The target is a bacterial PIN domain-containing protein. Its binding site spans several helices and their adjoining loops, mixing hydrophobic side chains with charged ones.

Target sequence: MNGIADTGFLVAFAARRDRFFPWAHALAERVEEPLLTCEPVLAEAAFHLRNSALVLRMLETGLVRVAFAIESHQSRLTALAKRYADQAPDLADLCLIRLSELHPKLPVITVDGDFRVYRRNGREAIPVIMPPGR

The binder is a 122-residue nanobody, numbered sequentially along its chain and not by an antibody scheme.

Starting sequence: QVQLVESGGGSAQPGGSLRLSCAVSGSEVFAHIMGWFRQAPGKQRELVARINGFGTSINYADSVKGRFTISRDNGWNTVYLQSNSLKPEDSAVYYCNVEAVPFIDDPKYDYWGQGTQVTVSS

The two are predicted to dock like this:
Amino acid sequence: MNGIADTGFLVAFAARRDRFFPWAHALAERVEEPLLTCEPVLAEAAFHLRNSALVLRMLETGLVRVAFAIESHQSRLTALAKRYADQAPDLADLCLIRLSELHPKLPVITVDGDFRVYRRNGREAIPVIMPPGR
Amino acid sequence: QVQLVESGGGSAQPGGSLRLSCAVSGSEVFAHIMGWFRQAPGKQRELVARINGFGTSINYADSVKGRFTISRDNGWNTVYLQSNSLKPEDSAVYYCNVEAVPFIDDPKYDYWGQGTQVTVSS
């Protein structure tokens, strides 16, 4: 399988004491290609882990690949920010919505149930993979 | 723990070929960087080739570019070095390497095989 990695997945994968660590590792064993992500997600993960080198190691091993350039999607990201202003989405959230539009068959892998409020291509539900009980 | 077994070494004539294999056992090897190093008598161990978990990044020493090809199988359990157009200066003990990663391993040291001898006669 392949997918789009959110911050919560990367943190869960890297932090041995994270409640979702076993789930993140079990999921990663089924991945057959680098998980797609964006630089805002990597920055958030580095901040939460207090460890930029660890996140850079994820890129180096091929666990994740940056597959998004904000400048190439600025108009669409601005429109999404306006549409979802009441949810106060982070830049990473906006980028992940747009990545989902670009890769419609790939699920967003997240631990954040609040991500379910977003839609792509107007009204379309975004496919997600989440830990059990979320 | 990760365990490594090299095979495929031996003798070759100049211009010949050998295929080295490294069988990797252990858990979660899918996201490790793997590589081949070599050490000739009286020299330091040097990188030959390096490949990441899904083969999206590959690096070669300048001395082997165009002649050697690193690959790994779909199961990530075996890494290969196809060594073509062999030269006497390629004679060395070849070691398989798996880089420890902190989000899977306790990252003190890389994993190394026992080595396999490659001898290219003149």

All three of the binder's recognition loops reach the site at the start. CDR1 lies near target H25, A28 and E29, CDR2 meets target V31 to P34 and E60 to G62, and CDR3 touches a surface that includes target F13, R16, L54 and R57. Structures and outcomes alike are computed, and none has been measured.

## Trial 1: F30G

F30G, when placed in the starting design, favorably shifts predicted binding. Binder F30, in CDR1, rests against target A28 and E29, whereas glycine keeps no stable contact. Elsewhere, binder A31 now meets target L63 and binder V101 meets target F13 and M58, although binder A100 loses a backbone hydrogen bond to target R57. Removing the ring may let the loops settle onto this hydrophobic surface. This variant becomes the running best.

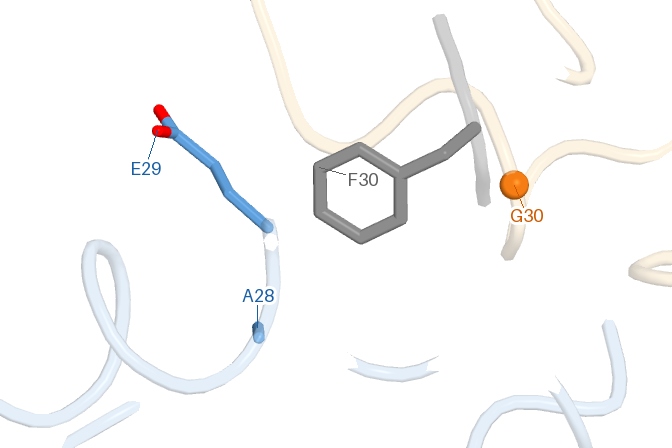
F30G beside target A28 and E29, with the old side chain gray, the new one orange and target residues blue. Here and below, any dashes link polar atoms that lie close in one sampled model; the text counts only contacts that most of the models share.

## Trial 2: N52R+F103I+D106N+Y109F

Should the binder carry N52R+F103I+D106N+Y109F, its affinity is expected to fall sharply. In the running best, binder F103 lies against target A14, R16, F21 and H25, and binder Y109 against target R57. The variant cannot be placed reliably, so contacts do not explain the loss.

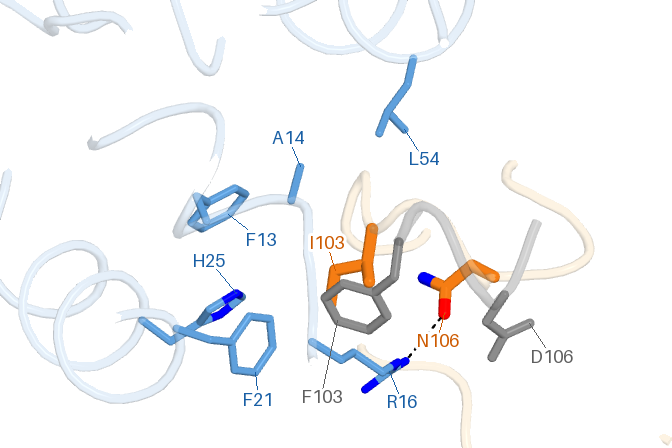
F103I and D106N near target A14, R16, F21 and H25.

## Trial 3: A31Q+R50A+P102L+F103I

With A31Q+R50A+P102L+F103I, the modelled hold on the target loosens greatly. Binder L102 takes up target F13 and M58, while its neighbor V101 loses them along with target T61. R50A also removes a salt bridge to target E60. Displacing V101 may be costly, but no substitution is isolated.

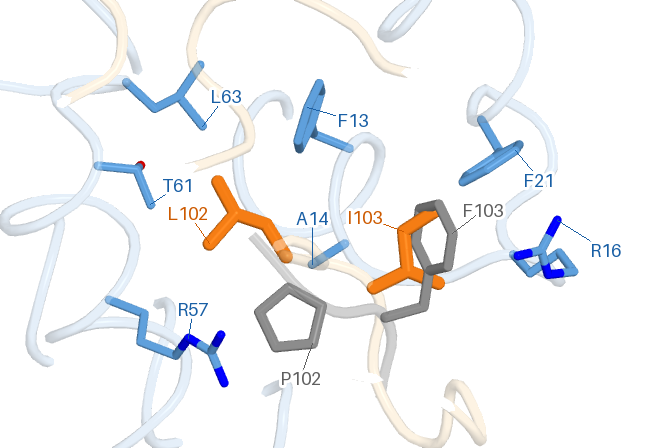
F103I and P102L near target F13, R16, F21, R57 and L63.

## Trial 4: E28G+F54G+F103G+Y109P

Binding-wise, the E28G+F54G+F103G+Y109P variant is predicted to be severely impaired. The ring of binder F54 covers target V31 to P34 and G62, whereas glycine only grazes P34. Binder positions 103 and 109 also lose most or all of their packing. New hydrogen bonds to target E29 and E32 apparently cannot make up for so much lost surface.

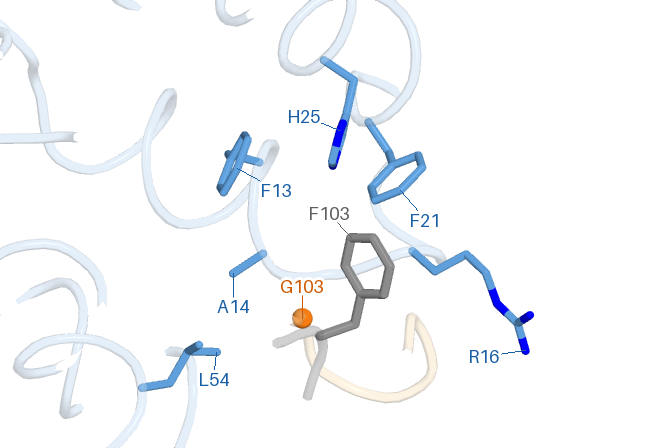
F103G near target A14, R16, F21 and H25.

## Trial 5: D105M+Y109W

Under D105M+Y109W, computed affinity goes down steeply. Binder D105 forms a salt bridge with target R16, which neutral methionine cannot do, and tryptophan enlarges the ring beside target R57. Either could matter, but the variant has no dependable bound structure to consult.

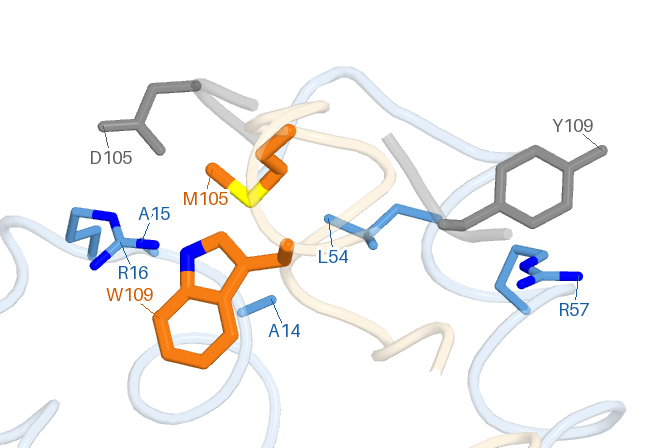
D105M and Y109W near target R16 and R57.

## Trial 6: N52L+D105L

N52L+D105L, when placed in the running best, shifts predicted binding very unfavorably. Leucines replace binder N52, which brushes target E60 and T61, and binder D105, which pairs with target R16. Nonpolar groups may suit these polar surroundings poorly, though the new contacts are uncertain.

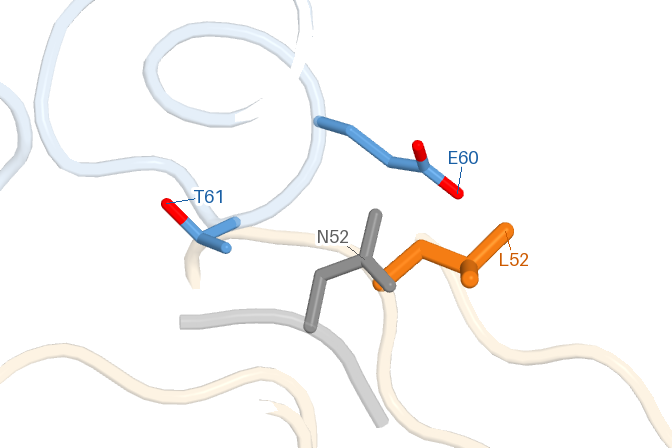
N52L laid onto the earlier design's pose, beside target E60 and T61.

## Trial 7: T56L+F103P+I104L+D106W

Should the binder carry T56L+F103P+I104L+D106W, its predicted affinity will fall a long way. Binder L104 keeps the backbone hydrogen bond to target A14 but leaves A15. Binder P103 covers less than phenylalanine does, and binder D105 loses its salt bridge to target R16. The three CDR3 substitutions may together disturb the loop's fit.

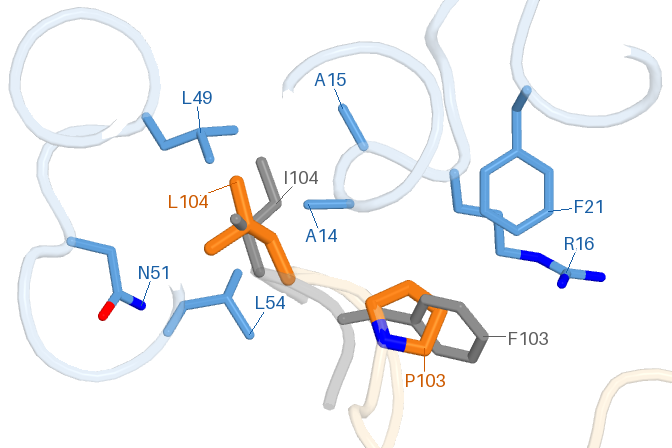
I104L and F103P near target A14, A15, R16, F21 and L49.

## Trial 8: V101L

With V101L, the binder's computed hold loosens markedly. Valine sits against target F13, M58 and T61. Leucine keeps the first two but trades T61 for R57, and the salt bridge from binder D105 to target R16 disappears. Since both side chains are hydrophobic, this single substitution suggests that shape matters here, with compact, beta-branched valine fitting better.

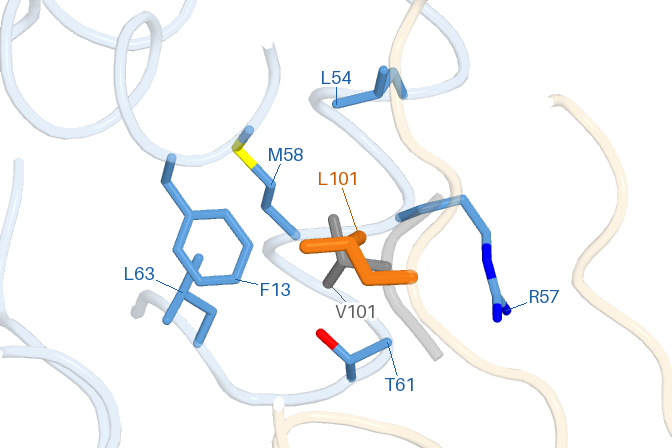
V101L among target F13, R57, M58 and T61.

## Trial 9: G53K+F54S+D106E+Y109K

In predicted binding, the G53K+F54S+D106E+Y109K variant is heavily impaired. Serine is too small to match the reach of binder F54, and K109 could bring positive charge near target R57. Both explanations are conjecture, as no trustworthy complex emerges.

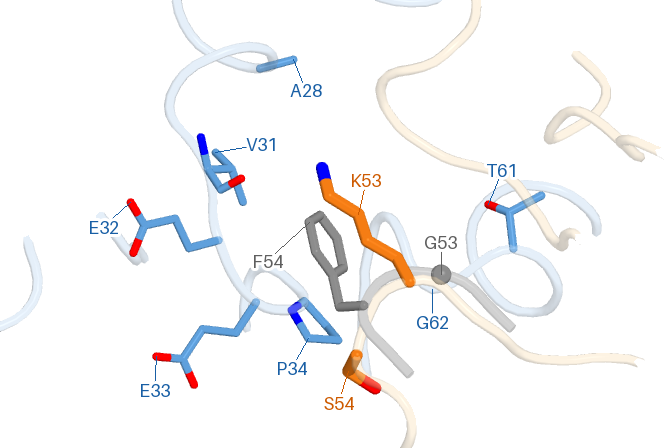
F54S and G53K laid onto the earlier design's pose, near target V31 to P34, T61 and G62.

## Trial 10: G53A+I104M+D106A+Y109W

Under G53A+I104M+D106A+Y109W, modelled affinity goes down sharply. Yet binder A53 and M104 preserve the earlier contacts, A106 gives up only a light touch on target R16, and W109 adds target A53 and L54. The contacts do not explain this result, a reminder that touching more residues need not help.

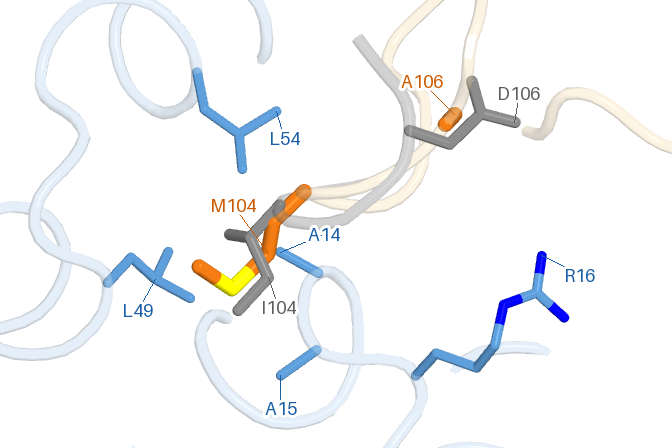
I104M and D106A near target A14, A15, R16, L49 and L54.

## Trial 11: N52T+F54I+P102M+D106Q

Placing N52T+F54I+P102M+D106Q in the running best shifts computed binding far in the unfavorable direction. Losing the flat ring of binder F54 from target V31 to P34 is one plausible cause, but the variant's position is too uncertain to tell. The running best still carries only F30G.

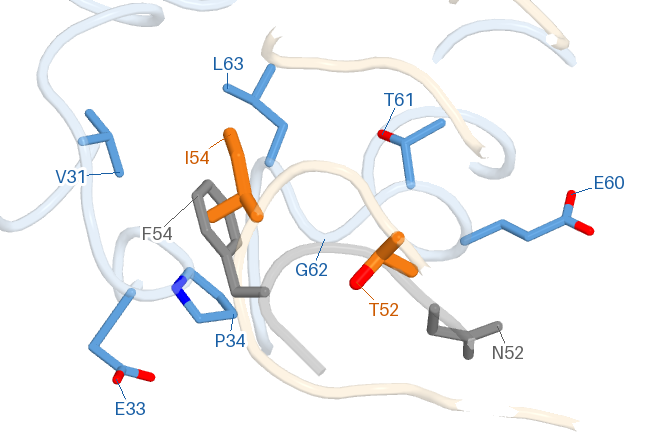
F54I and N52T near target V31, P34, E60 and T61.

## Trial 12: H32S+G53M+G55A+F103D

Should the binder carry H32S+G53M+G55A+F103D, its affinity is predicted to rise. Binder M53 keeps the backbone hydrogen bond to target T61 and adds packing against T61 and L63. Binder D103 gives up the ring's contacts with target A14, F21 and H25, but forms a salt bridge with R16 and a hydrogen bond to its backbone. Binder D105 loses its own bridge to that arginine and pairs with target R17.

Binder S32 only skims target T61, and binder A55 makes no lasting contact. Positions 53 and 103 are thus the likelier contributors, though neither is tested alone. All four substitutions join the running best.

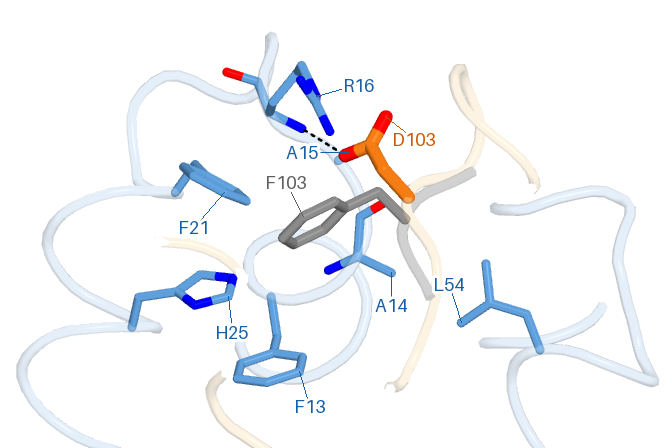
F103D near target A14, R16, F21 and H25.

## Trial 13: E28M

With E28M, the predicted hold is essentially unchanged. Neither side chain at this CDR1 position stays in contact with the target, which probably explains the tolerance. The running best keeps E28.

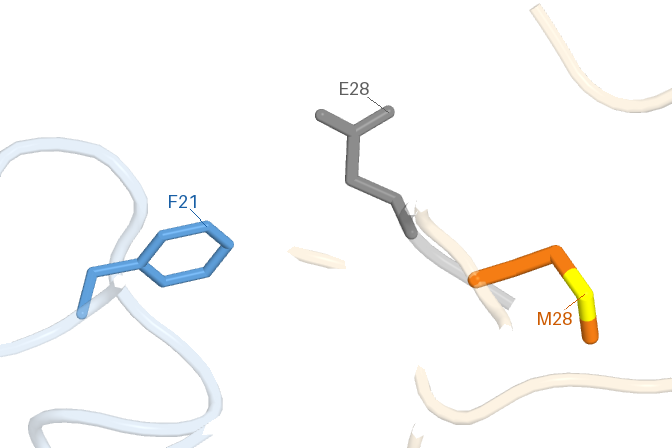
E28M shown with target F21.

## Trial 14: I33V+N52L+F54L+P102A

Binding-wise, the I33V+N52L+F54L+P102A variant is computed to be greatly impaired. Binder I33 and N52 both engage target E60 and T61, with N52 hydrogen-bonding to the E60 backbone. Leucine's side chain cannot make that bond, and the other substitutions shrink packing residues. Without a reliable placement, the cause remains open.

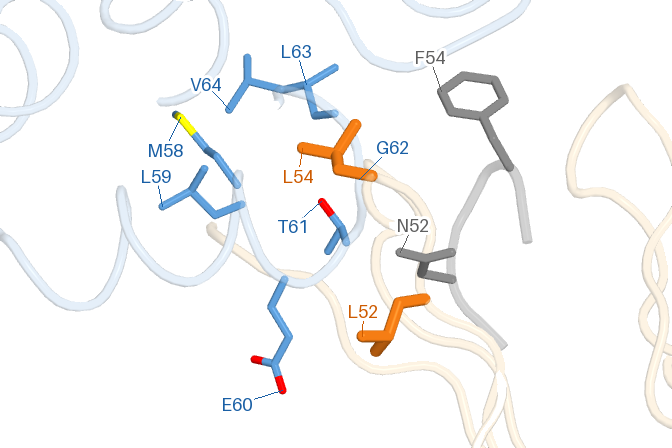
F54L and N52L laid onto the earlier design's pose, near target E60, T61 and G62.

## Trial 15: S32D+D103E

Under S32D+D103E, predicted affinity holds about steady. Binder position 32 still just brushes target T61. Binder E103 rests on target R16 but loses the salt bridge and hydrogen bond, which suggests that those particular bonds are dispensable. Neither substitution is kept.

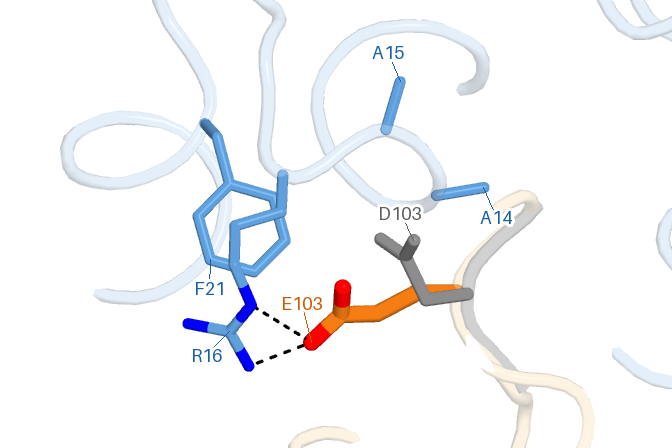
D103E near target A14, A15, R16 and F21.

## Trial 16: T56G+D105F

T56G+D105F, when placed in the running best, brings a large unfavorable shift in predicted binding. It removes the threonine side chain lying on target P34 and the carboxylate paired with target R17. Either loss could contribute, but the variant's binding geometry is unresolved.

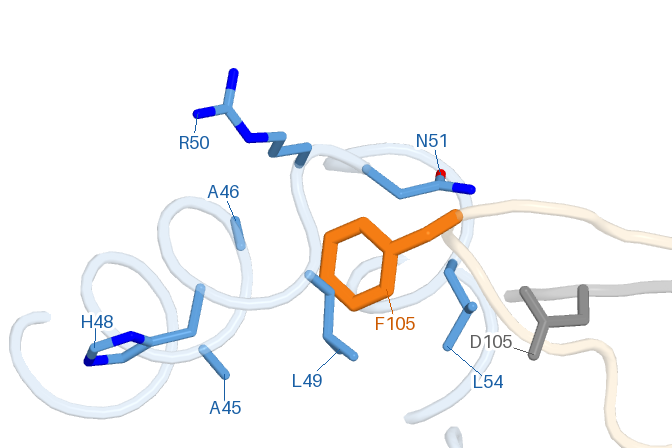
D105F laid onto the earlier design's pose, near target H48, L49, R50 and N51.

## Trial 17: T56Y

Should the binder carry T56Y, its affinity is expected to fall steeply. Binder T56, in CDR2, sits against target P34, where a bulky ring may not fit. This substitution alone is enough to cause the drop, although no credible bound structure confirms the crowding.

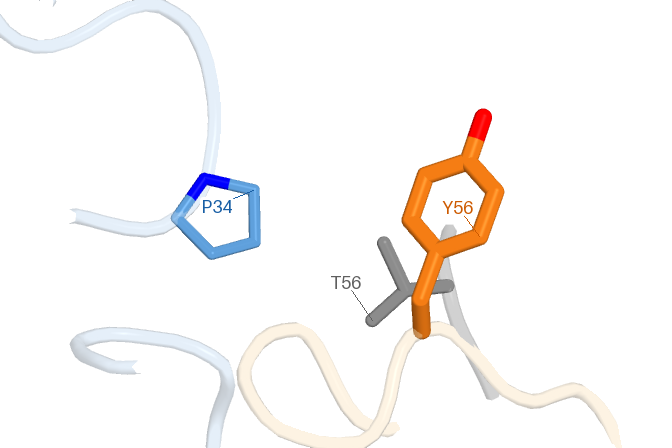
T56Y laid onto the earlier design's pose, beside target P34.

## Trial 18: P102G+I104V

With P102G+I104V, the modelled hold tightens. Binder G102 largely gives up proline's packing against target L54 and R57. Binder V104 picks up L54 while keeping target A15, L49 and the backbone bond to A14. The backbones of binder A100 and V101 gain hydrogen bonds to target R57, though binder E99 loses its salt bridge there and binder D103 its bond to the target R16 backbone.

Glycine's flexibility and valine's smaller size may let CDR3 seat more closely, but their effects cannot be separated. Both are carried forward.

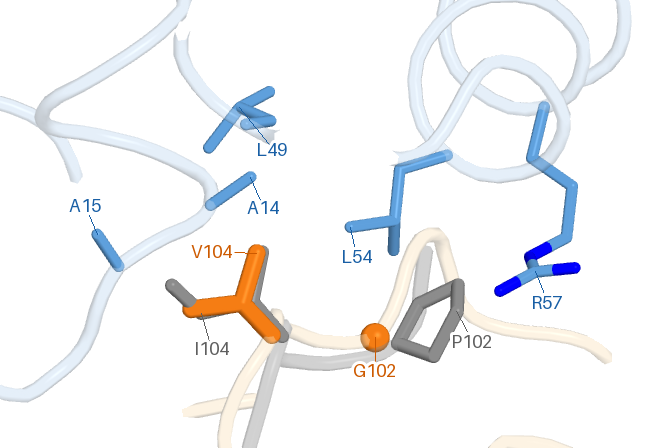
I104V and P102G near target A14, A15, L49, L54 and R57.

## The final design and what the target favors

The overall best design is F30G+H32S+G53M+G55A+P102G+F103D+I104V. Its predicted binding is far better than that of the start, and its interface is modelled with confidence.

Final sequence: QVQLVESGGGSAQPGGSLRLSCAVSGSEVGASIMGWFRQAPGKQRELVARINMFATSINYADSVKGRFTISRDNGWNTVYLQSNSLKPEDSAVYYCNVEAVGDVDDPKYDYWGQGTQVTVSS

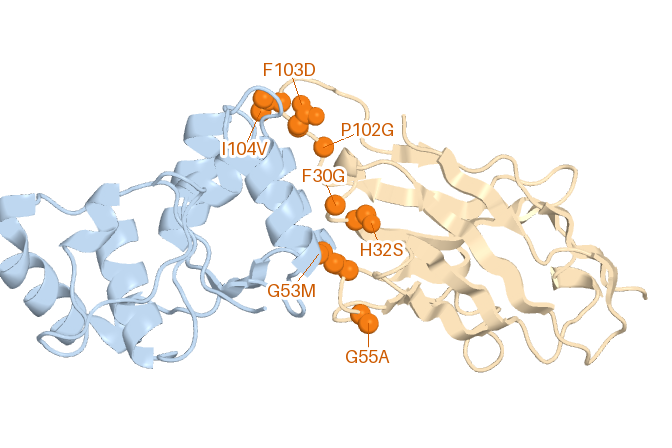
The whole final complex, with the target pale blue, the binder pale orange and side chains that differ from the start as orange spheres.

In CDR3, the predictions favor compact hydrophobic side chains: binder V101 against target F13, M58 and T61, and binder V104 against target A15, L49 and L54. Backbone hydrogen bonds to target A14 and R57 support both. Acidic side chains suit the adjoining basic loop, where binder D103 and D106 pair with target R16 and binder D105 with target R17.

In CDR2, they favor polar N52 at the target E60 backbone, hydrophobic M53 on target L63, aromatic F54 across target V31 to P34, and small T56 beside target P34. In CDR1, glycine is preferred to phenylalanine at position 30, while binder A31 and I33 supply the packing.

The clearest things to avoid are leucine at binder position 101 and tyrosine at 56, each strongly disfavored on its own. Every variant that replaces binder N52, F54, D105, D106 or Y109 also has much weaker predicted binding, so these are best retained, although none is changed in isolation.